# Antibody Fv replacements against a bacterial XRE family transcriptional regulator

Target, an XRE family transcriptional regulator: MPKKPPDSPILDARYWKLMKRVAANIKRVRSERRLTQEDMLSLGFERRWFQRIESGTYSVSLPTLDRLARAFKVDVSEFFHP

Starting Fv, with VH and VL each numbered sequentially: VH: QVQLVQSGAEVKKPGSSVKVSCKASGGRIAFLLISWVRQAPGQGLEWMGWIIAVYDTTNYAQKFQGRVIITADESSNTAYMELNSLKSEDTAVYYCAKGHLYIPPDNGGAMYNYIEIWGQGTMVTVSS VL: DIVLTQTPLSLPVSLGDQASISCRSSQSVVDSNGDNWLHWYLQKPGQSPKLLIYKASNRASGVPDRFSGSGSGTDFTLKISRVEAEDLGVYFCSQSDPYARVTFGAGTKLELK

Predicted complex (target, then binder):
């Protein structure tokens, strides 16, 4: 299970609002593709880690967003819709 | 639960090619790590390569690089292994297998697996 | 490439015996989380291999508790506390490197005396 990211003054409320928006878009795209959490585990994610990604409580990296875009067959910009 | 069903036994001449199919049920093949492993009569297990179709990535064992092509077709939910330029020493049972994949975050792209589910095997006999 | 060396290659037993099989890796199979990517498979006569133990010590679903795996780093052991007839076959250890490439040990044939 990947470690929870440390709290930092630069990762403030503004940043975590961005992560909530990204998480909501990830969940939306996954639902539109009719993919289950089991499908995501098959692609190398760990259950609790993926749950944190979709709840917006994990600071997701660009390599992880790229993996998700490939899995969902979308451009990475899909995860940033307002 | 994922199940893997392979195509039937084949008899081939040296110099020809074989393409073994592996149809998945209970899961979408494009989202699975699919390995191919062979076993010559009375011998051990030899990993040939894997595919993760949705990531557009394959990895082949050095021994088979240039002779093996592993593909997947999402519409038929089937993976394939093609082995070219067959020799008598390629006589073996060929297995497809589903792995459990783990790609840890922020670790240089490291990938780990273990094989969870095996197909029933396909005997390929290469004889002159 | 990581080489796995199994000992013994043949293990004759009587039913009810304890059996022990060793697997040594030429390099550590530990990931950054401390997990060992060393696994055990059983191939019964005429059957496909089946997963027995994953990540050194975790029994796969449906595997009886008479099977146990132990070890870390480079040295691993599979133990069967009381051998039954259905346990006969060939045992393979296997590893995943950080590129998900797989190697197998040569196998250990568990057979009746």
């Amino acid at each position: 299970m990947p470690k929870k990211p440390p709290d930092s003054p630069i990762l403030d409320a503004r940043y975590w609002k961005l992560m909530k928006r990204v998480a909501a878009n990830i969940k939306r795209v996954r639902s539109e593709r009719r993919l289950t959490q089991e499908d995501m585990l098959s692609l190398g994610f760990e259950r609790r880690w993926f749950q944190r990604i979709e709840s917006g409580t994990y600071s997701v990296s660009l390599p992880t967003l790229d993996r998700l875009a490939r899995a969902f067959k979308v451009d990475v910009s899909e995860f940033f819709h307002p | 639960q994922v199940q893997l069903v392979q195509s039937g036994a084949e008899v081939k001449k040296p110099g020809s090619s074989v393409k073994v199919s592996c149809k998945a049920s209970g899961g979408r093949i494009a989202f699975l790590l699919i390995s191919w492993v062979r076993q010559a009569p009375g011998q051990g297990l030899e990993w040939m390569g894997w595919i993760i179709a949705v990531y557009d990535t394959t990895n082949y064992a050095q021994k088979f690089q240039g002779r093996v092509i592993i593909t997947a077709d999402e519409s038929s939910n089937t993976a394939y292994m093609e082995l070219n330029s067959l020799k008598s020493e390629d006589t073996a049972v060929y297995y497809c297998a589903k792995g459990h994949l783990y790609i840890p975050p922020d670790n240089g792209g490291a990938m780990y697996n273990y094989i969870e589910i095996w197909g029933q095997g396909t005997m390929v006999t290469v004889s002159s | 490439d990581i080489v796995l060396t199994q000992t013994p290659l043949s293990l004759p037993v009587s039913l009810g015996d304890q059996a022990s099989i060793s697997c040594r890796s030429s390099q550590s199979v530990v990931d950054s989380n401390g997990d060992n990517w060393l696994h055990w498979y059983l191939q019964k006569p005429g059957q496909s291999p089946k997963l027995l133990i994953y990540k050194a010590s975790n029994r796969a679903s449906g595997v009886p508790d008479r099977f146990s795996g132990s070890g870390s780093g480079t040295d691993f052991t599979l133990k069967i506390s009381r051998v039954e007839a259905e346990d006969l076959g060939v045992y393979f250890c296997s590893q995943s490197d950080p590129y998900a490439r797989v190697t197998f040990g040569a196998g250990t044939k568990l057979e009746l005396k």

All structures described here are predictions, and each binding outcome is computed from them rather than measured.

## Mutant 1

Changing VH valine 54 to threonine, in CDR-H2, is predicted to strengthen binding. Val54 rests against target Leu43 and Ala71. Thr54 keeps the Leu43 contact and hydrogen-bonds to the Ala71 backbone, while its own backbone bonds to target Lys73. Adding a hydroxyl at similar size may outweigh the lost hydrogen bond between VH Tyr55 and target Arg67. This mutant becomes the reference.

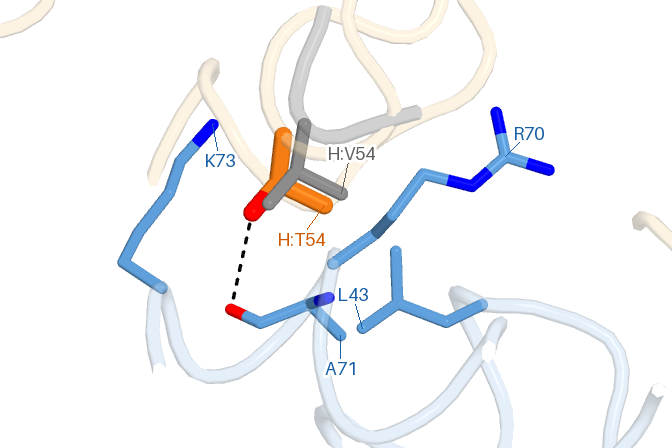
VH valine 54 (gray) to threonine (orange), with target Leu43, Arg70, Ala71 and Lys73 in blue. In every panel, a dashed line is a polar contact in that particular model; the text goes by what most predictions agree on, which may be fewer bonds.

## Mutant 2

The replacement of VH leucine 101 to phenylalanine, in CDR-H3, ranks far worse. Leu101 lies against target Leu43 and Gly44, where a rigid ring may not fit. The mutant cannot be placed reliably on the target, so its contacts are unknown, and the reference stands.

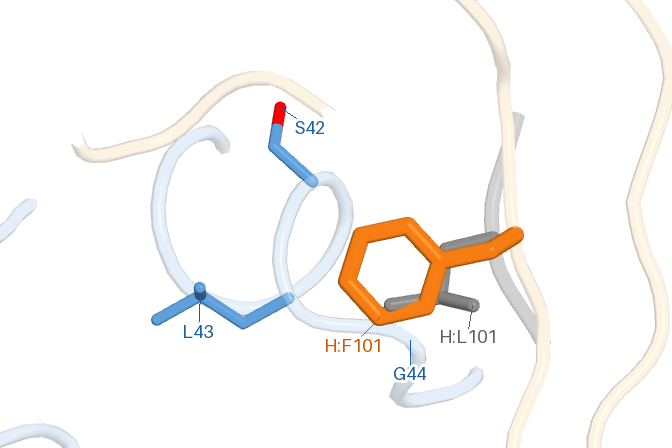
VH leucine 101 to phenylalanine, with target Ser42, Leu43 and Gly44.

## Mutant 3

Together, VH tyrosine 102 to phenylalanine and proline 105 to tyrosine are predicted to weaken binding. Either ring at 102 only grazes target Gly44 and Glu46. Tyr105 keeps the proline's contacts with target Pro2 and Trp49, reaches Glu46 and hydrogen-bonds to the Met1 backbone. However, the VH Ile103 backbone loses its bond to target Arg67, perhaps because the loop shifts. The two effects cannot be separated, and neither replacement is kept.

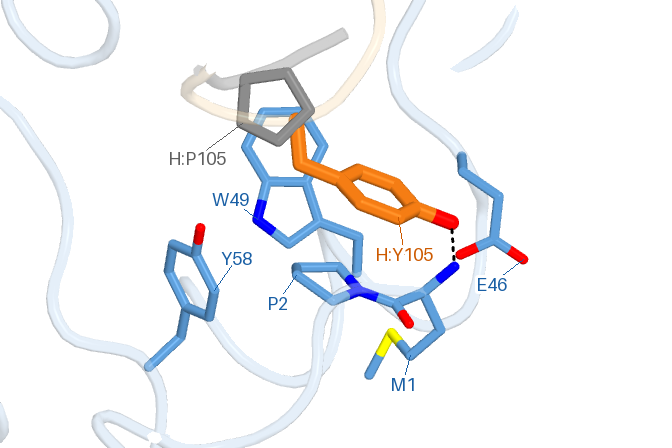
VH proline 105 to tyrosine, with target Met1, Pro2, Glu46 and Trp49.

## Mutant 4

Combining VH tyrosine 55 to aspartate with tyrosine 102 to methionine ranks far worse, and no dependable complex emerges. In the reference, Tyr55 lies against target Leu43 and Arg67 and hydrogen-bonds to the Leu43 backbone, whereas Tyr102 is peripheral. Losing Tyr55 is the likelier cause, though it is not tested alone. Both replacements are dropped.

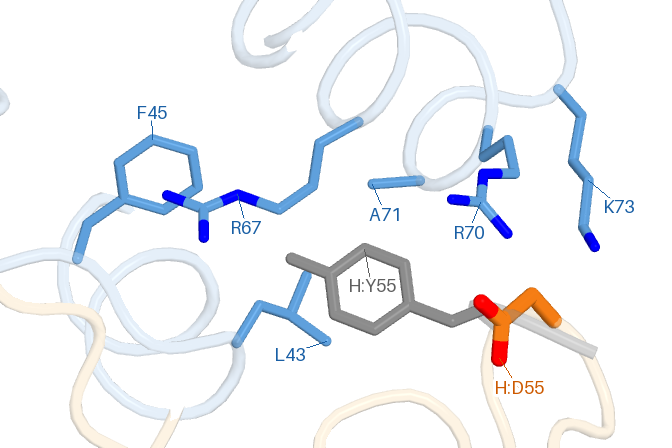
VH tyrosine 55 to aspartate, overlaid on the reference pose, with target Leu43, Arg67, Arg70 and Ala71.

## Mutant 5

With VH arginine 28 to leucine, in CDR-H1, the Fv is expected to be a weaker binder. Arg28 only brushes target Arg34, and Leu28 finds no lasting partner. Elsewhere, VH Thr54 loses its hydrogen bond to target Ala71, while VH Asp106 gains one to target Ser61. These contacts do not clearly explain the result. Arg28 stays.

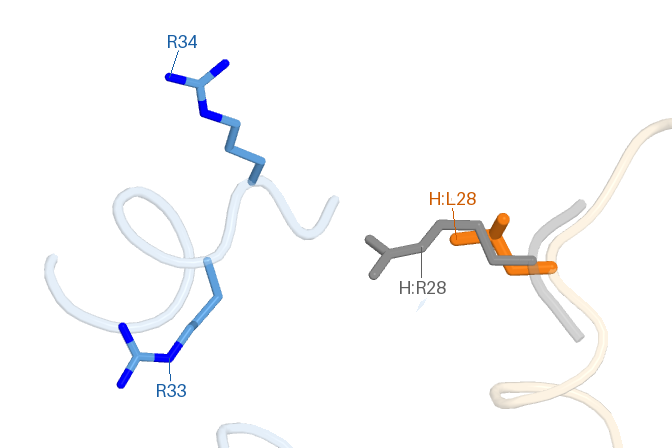
VH arginine 28 to leucine, with target Arg33 and Arg34.

## Mutant 6

Changing VH threonine 57 to glutamate, in CDR-H2, is predicted to strengthen binding greatly. Thr57 has no stable contact, but the longer, negatively charged Glu57 forms salt bridges with target Arg67 and Arg70. VH Tyr55 also settles against Arg70, and VH Ile103 against target Gly44 and Phe45. Charge pairing and added packing apparently outweigh the hydrogen bonds lost from VH Thr54 to target Ala71 and from the VH Ile103 backbone to target Arg67. This mutant is the new reference.

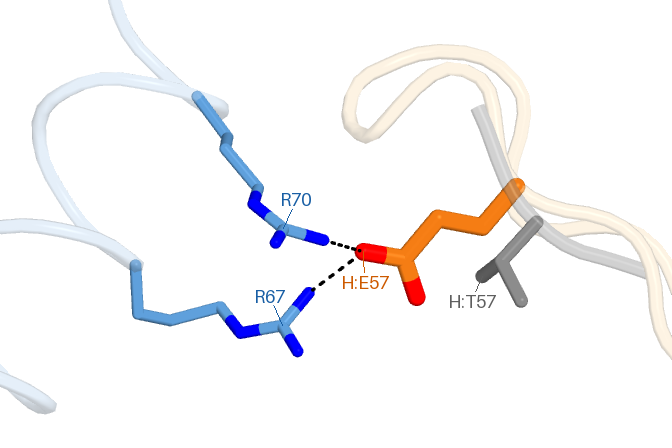
VH threonine 57 to glutamate, with target Arg67 and Arg70.

## Mutant 7

VH phenylalanine 31 to tyrosine, in CDR-H1, ranks about level with the reference. Both rings sit against target Leu35, Asp39 and Leu43, so the hydroxyl seems to add little. VH Thr54 regains its bond to target Ala71, while VH Asp106 no longer rests on target Tyr58. Phe31 is retained.

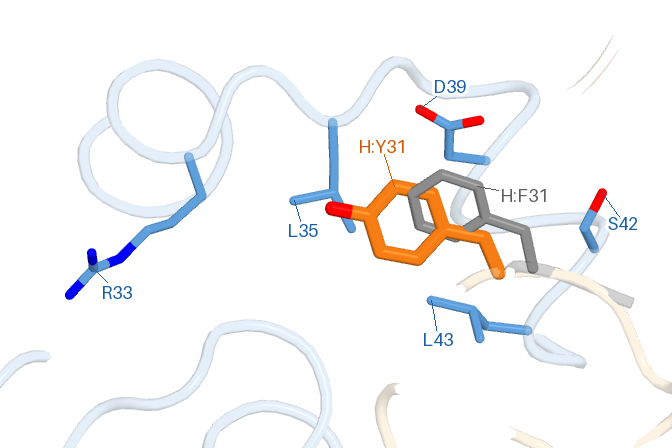
VH phenylalanine 31 to tyrosine, with target Leu35, Asp39 and Leu43.

## Mutant 8

VH leucine 101 to phenylalanine, now made alongside Glu57, is expected to give a much weaker binder. The ring meets target Leu43 and Gly44 as leucine does, but VH Glu57 loses its salt bridge to target Arg70. New backbone hydrogen bonds, from VH Ala53 to target Lys73 and VH Gly109 to target Arg67, do not compensate. The extra bulk may shift how the Fv sits. Leu101 stays.

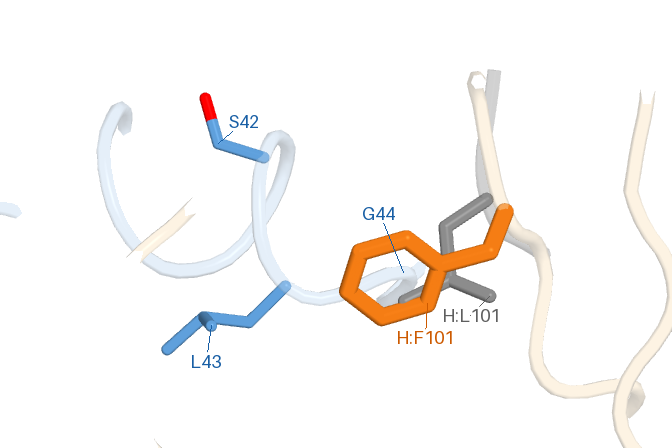
VH leucine 101 to phenylalanine, beside target Ser42, Leu43 and Gly44.

## Mutant 9

The mutant carrying VH glutamate 57 to histidine and proline 104 to leucine ranks worse. His57 gives up the salt bridges to target Arg67 and Arg70, and Leu104 loses the proline's faint contact with target Trp49. VH Tyr55 also leaves Arg70, although the VH Gly109 backbone gains a bond to Arg67. The missing negative charge probably matters most, but the pair cannot establish that. Neither replacement is kept.

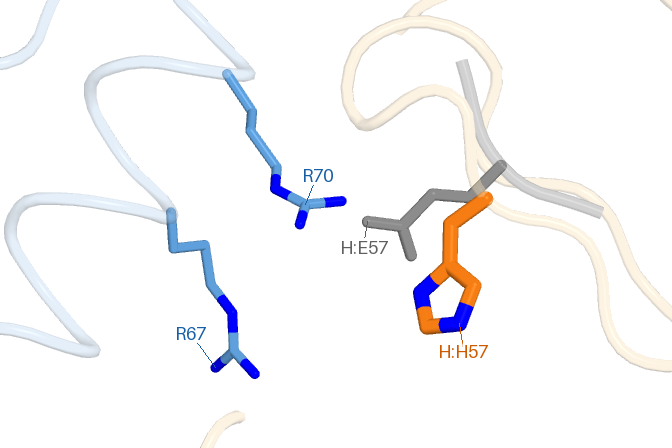
VH glutamate 57 to histidine, with target Arg67 and Arg70.

## Mutant 10

Pairing VH tyrosine 55 to asparagine with isoleucine 103 to arginine is predicted to weaken binding severely, and the mutant's placement is uncertain. In the reference, Tyr55 covers target Leu43, Arg67, Arg70 and Ala71. Ile103 nestles among target Gly44, Phe45, Trp49 and Arg67, with a backbone-to-backbone hydrogen bond to Gly44. Removing the ring or bringing a positive charge near Arg67 could each be harmful. The reference is unchanged.

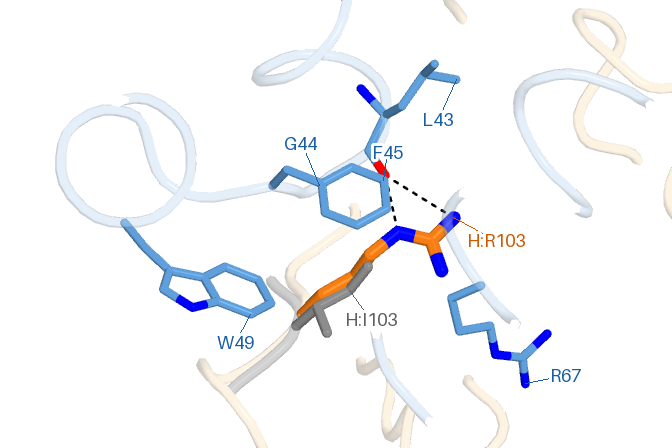
VH isoleucine 103 to arginine, with target Gly44, Phe45, Trp49 and Arg67.

## Mutant 11

Changing VH tyrosine 102 to glycine leaves predicted binding about the same. Tyr102 only skims target Gly44 and Glu46, and Gly102 still lightly touches Gly44. The ring therefore appears dispensable, despite lying between closely packed VH Leu101 and Ile103. The replacement is not carried forward.

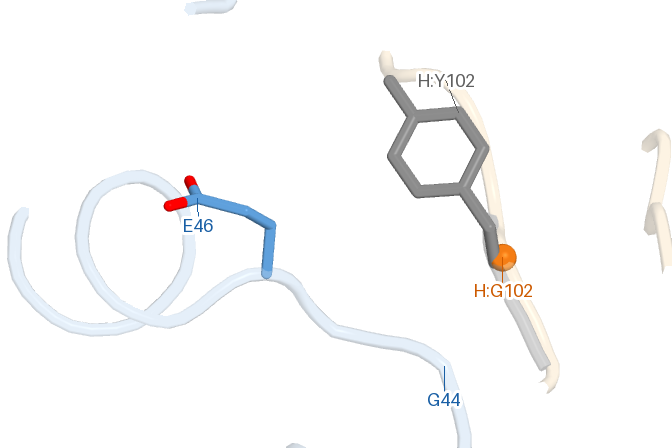
VH tyrosine 102 to glycine, with target Gly44 and Glu46.

## Mutant 12

VH glutamate 57 to arginine ranks far worse. The salt bridges to target Arg67 and Arg70 disappear and Arg57 makes no persistent contact, consistent with repulsion between like charges. VH Ile103 also loses its packing against target Gly44, Phe45 and Trp49. Gains elsewhere, including a salt bridge from VH Asp56 to target Lys73, do not offset this. Glu57 stays.

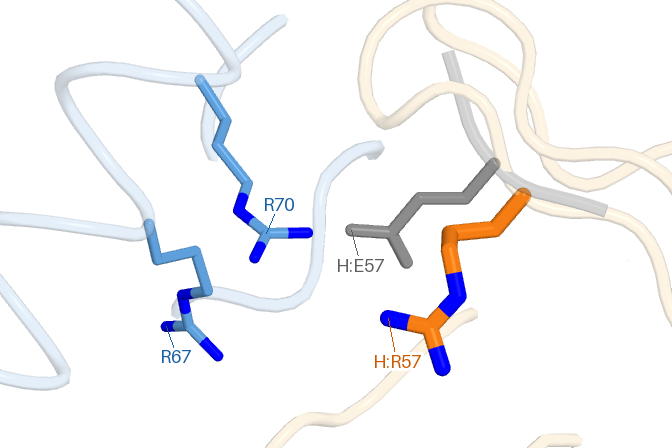
VH glutamate 57 to arginine, with target Arg67 and Arg70.

## Mutant 13

With VH leucine 101 to lysine, the Fv is expected to be a far weaker binder. Lys101 still touches target Leu43 and hydrogen-bonds to the Ser42 backbone, but no longer rests on Gly44. The VH Gly109 backbone gains a bond to target Arg67. Taken with phenylalanine, the result suggests that this site favors leucine's compact, nonpolar shape over extra hydrogen bonds. The reference stands.

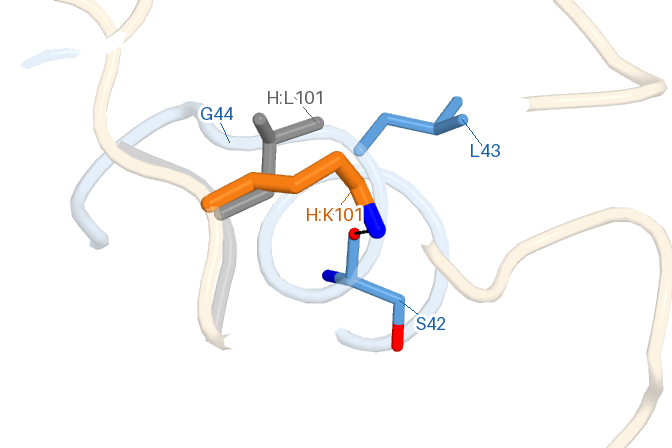
VH leucine 101 to lysine, with target Ser42, Leu43 and Gly44.

## Mutant 14

The combination of VH alanine 53 to tryptophan and asparagine 107 to aspartate ranks better. Trp53, like alanine, makes only glancing contact with target Lys73, and neither residue at 107 engages the target consistently. The contacts do not explain the gain, and neither replacement can be credited alone. Both enter the reference.

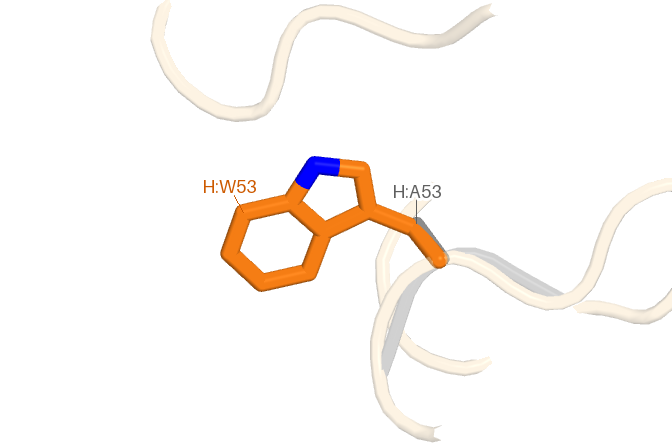
VH alanine 53 to tryptophan, with no target residue near enough to be drawn.

## Mutant 15

VH glycine 109 to tyrosine, in CDR-H3, ranks about the same as the reference. Gly109 hardly reaches target Pro63 and Arg67. Tyr109 lies against target Pro63 and Asp66, hydrogen-bonds to Asp66 and bonds through its backbone to Arg67. Meanwhile VH Tyr55 loses its packing against target Arg70, which may cancel the benefit. Gly109 is retained.

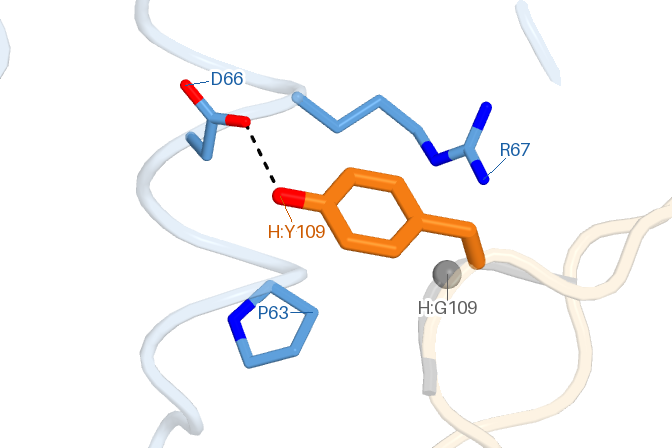
VH glycine 109 to tyrosine, with target Pro63, Asp66 and Arg67.

## Final design and what the predictions favor

The best design is mutant 14, which ranks far better than the starting Fv and has a confidently predicted interface. It carries VH Trp53, Thr54, Glu57 and Asp107, with VL unchanged.

Final sequence: VH: QVQLVQSGAEVKKPGSSVKVSCKASGGRIAFLLISWVRQAPGQGLEWMGWIIWTYDETNYAQKFQGRVIITADESSNTAYMELNSLKSEDTAVYYCAKGHLYIPPDDGGAMYNYIEIWGQGTMVTVSS VL: DIVLTQTPLSLPVSLGDQASISCRSSQSVVDSNGDNWLHWYLQKPGQSPKLLIYKASNRASGVPDRFSGSGSGTDFTLKISRVEAEDLGVYFCSQSDPYARVTFGAGTKLELK

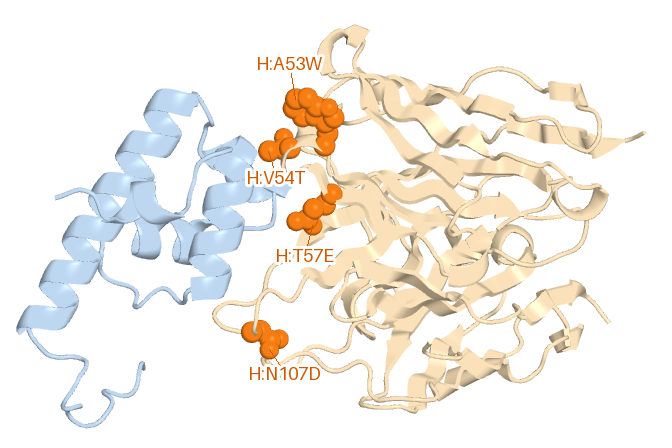
The whole final complex, with the target pale blue, the Fv pale orange and side chains that differ from the start as orange spheres.

The predictions favor a binder that covers the nonpolar surface around target Leu43, Gly44 and Phe45 and offers a negative charge to Arg67 and Arg70. Glutamate at VH 57 supplies that charge and gives the largest gain. Beside it, the favored design has a small hydroxyl-bearing threonine at VH 54 and a tyrosine at VH 55 that both packs and hydrogen-bonds. Branched aliphatic residues at VH 101 and 103 cover the central patch, and either phenylalanine or tyrosine suits VH 31. VH Pro105 and Asp106 extend the interface to target Trp49 and Tyr58, respectively.

VH 102 tolerates glycine and VH 109 tolerates tyrosine, without predicted benefit, while Trp53 and Asp107 are supported only as a pair. The predictions disfavor a positive charge at VH 57, phenylalanine or lysine at VH 101, and leucine at VH 28. They also argue for preserving VH Tyr55, Ile103 and Pro105, although that evidence comes only from double mutants.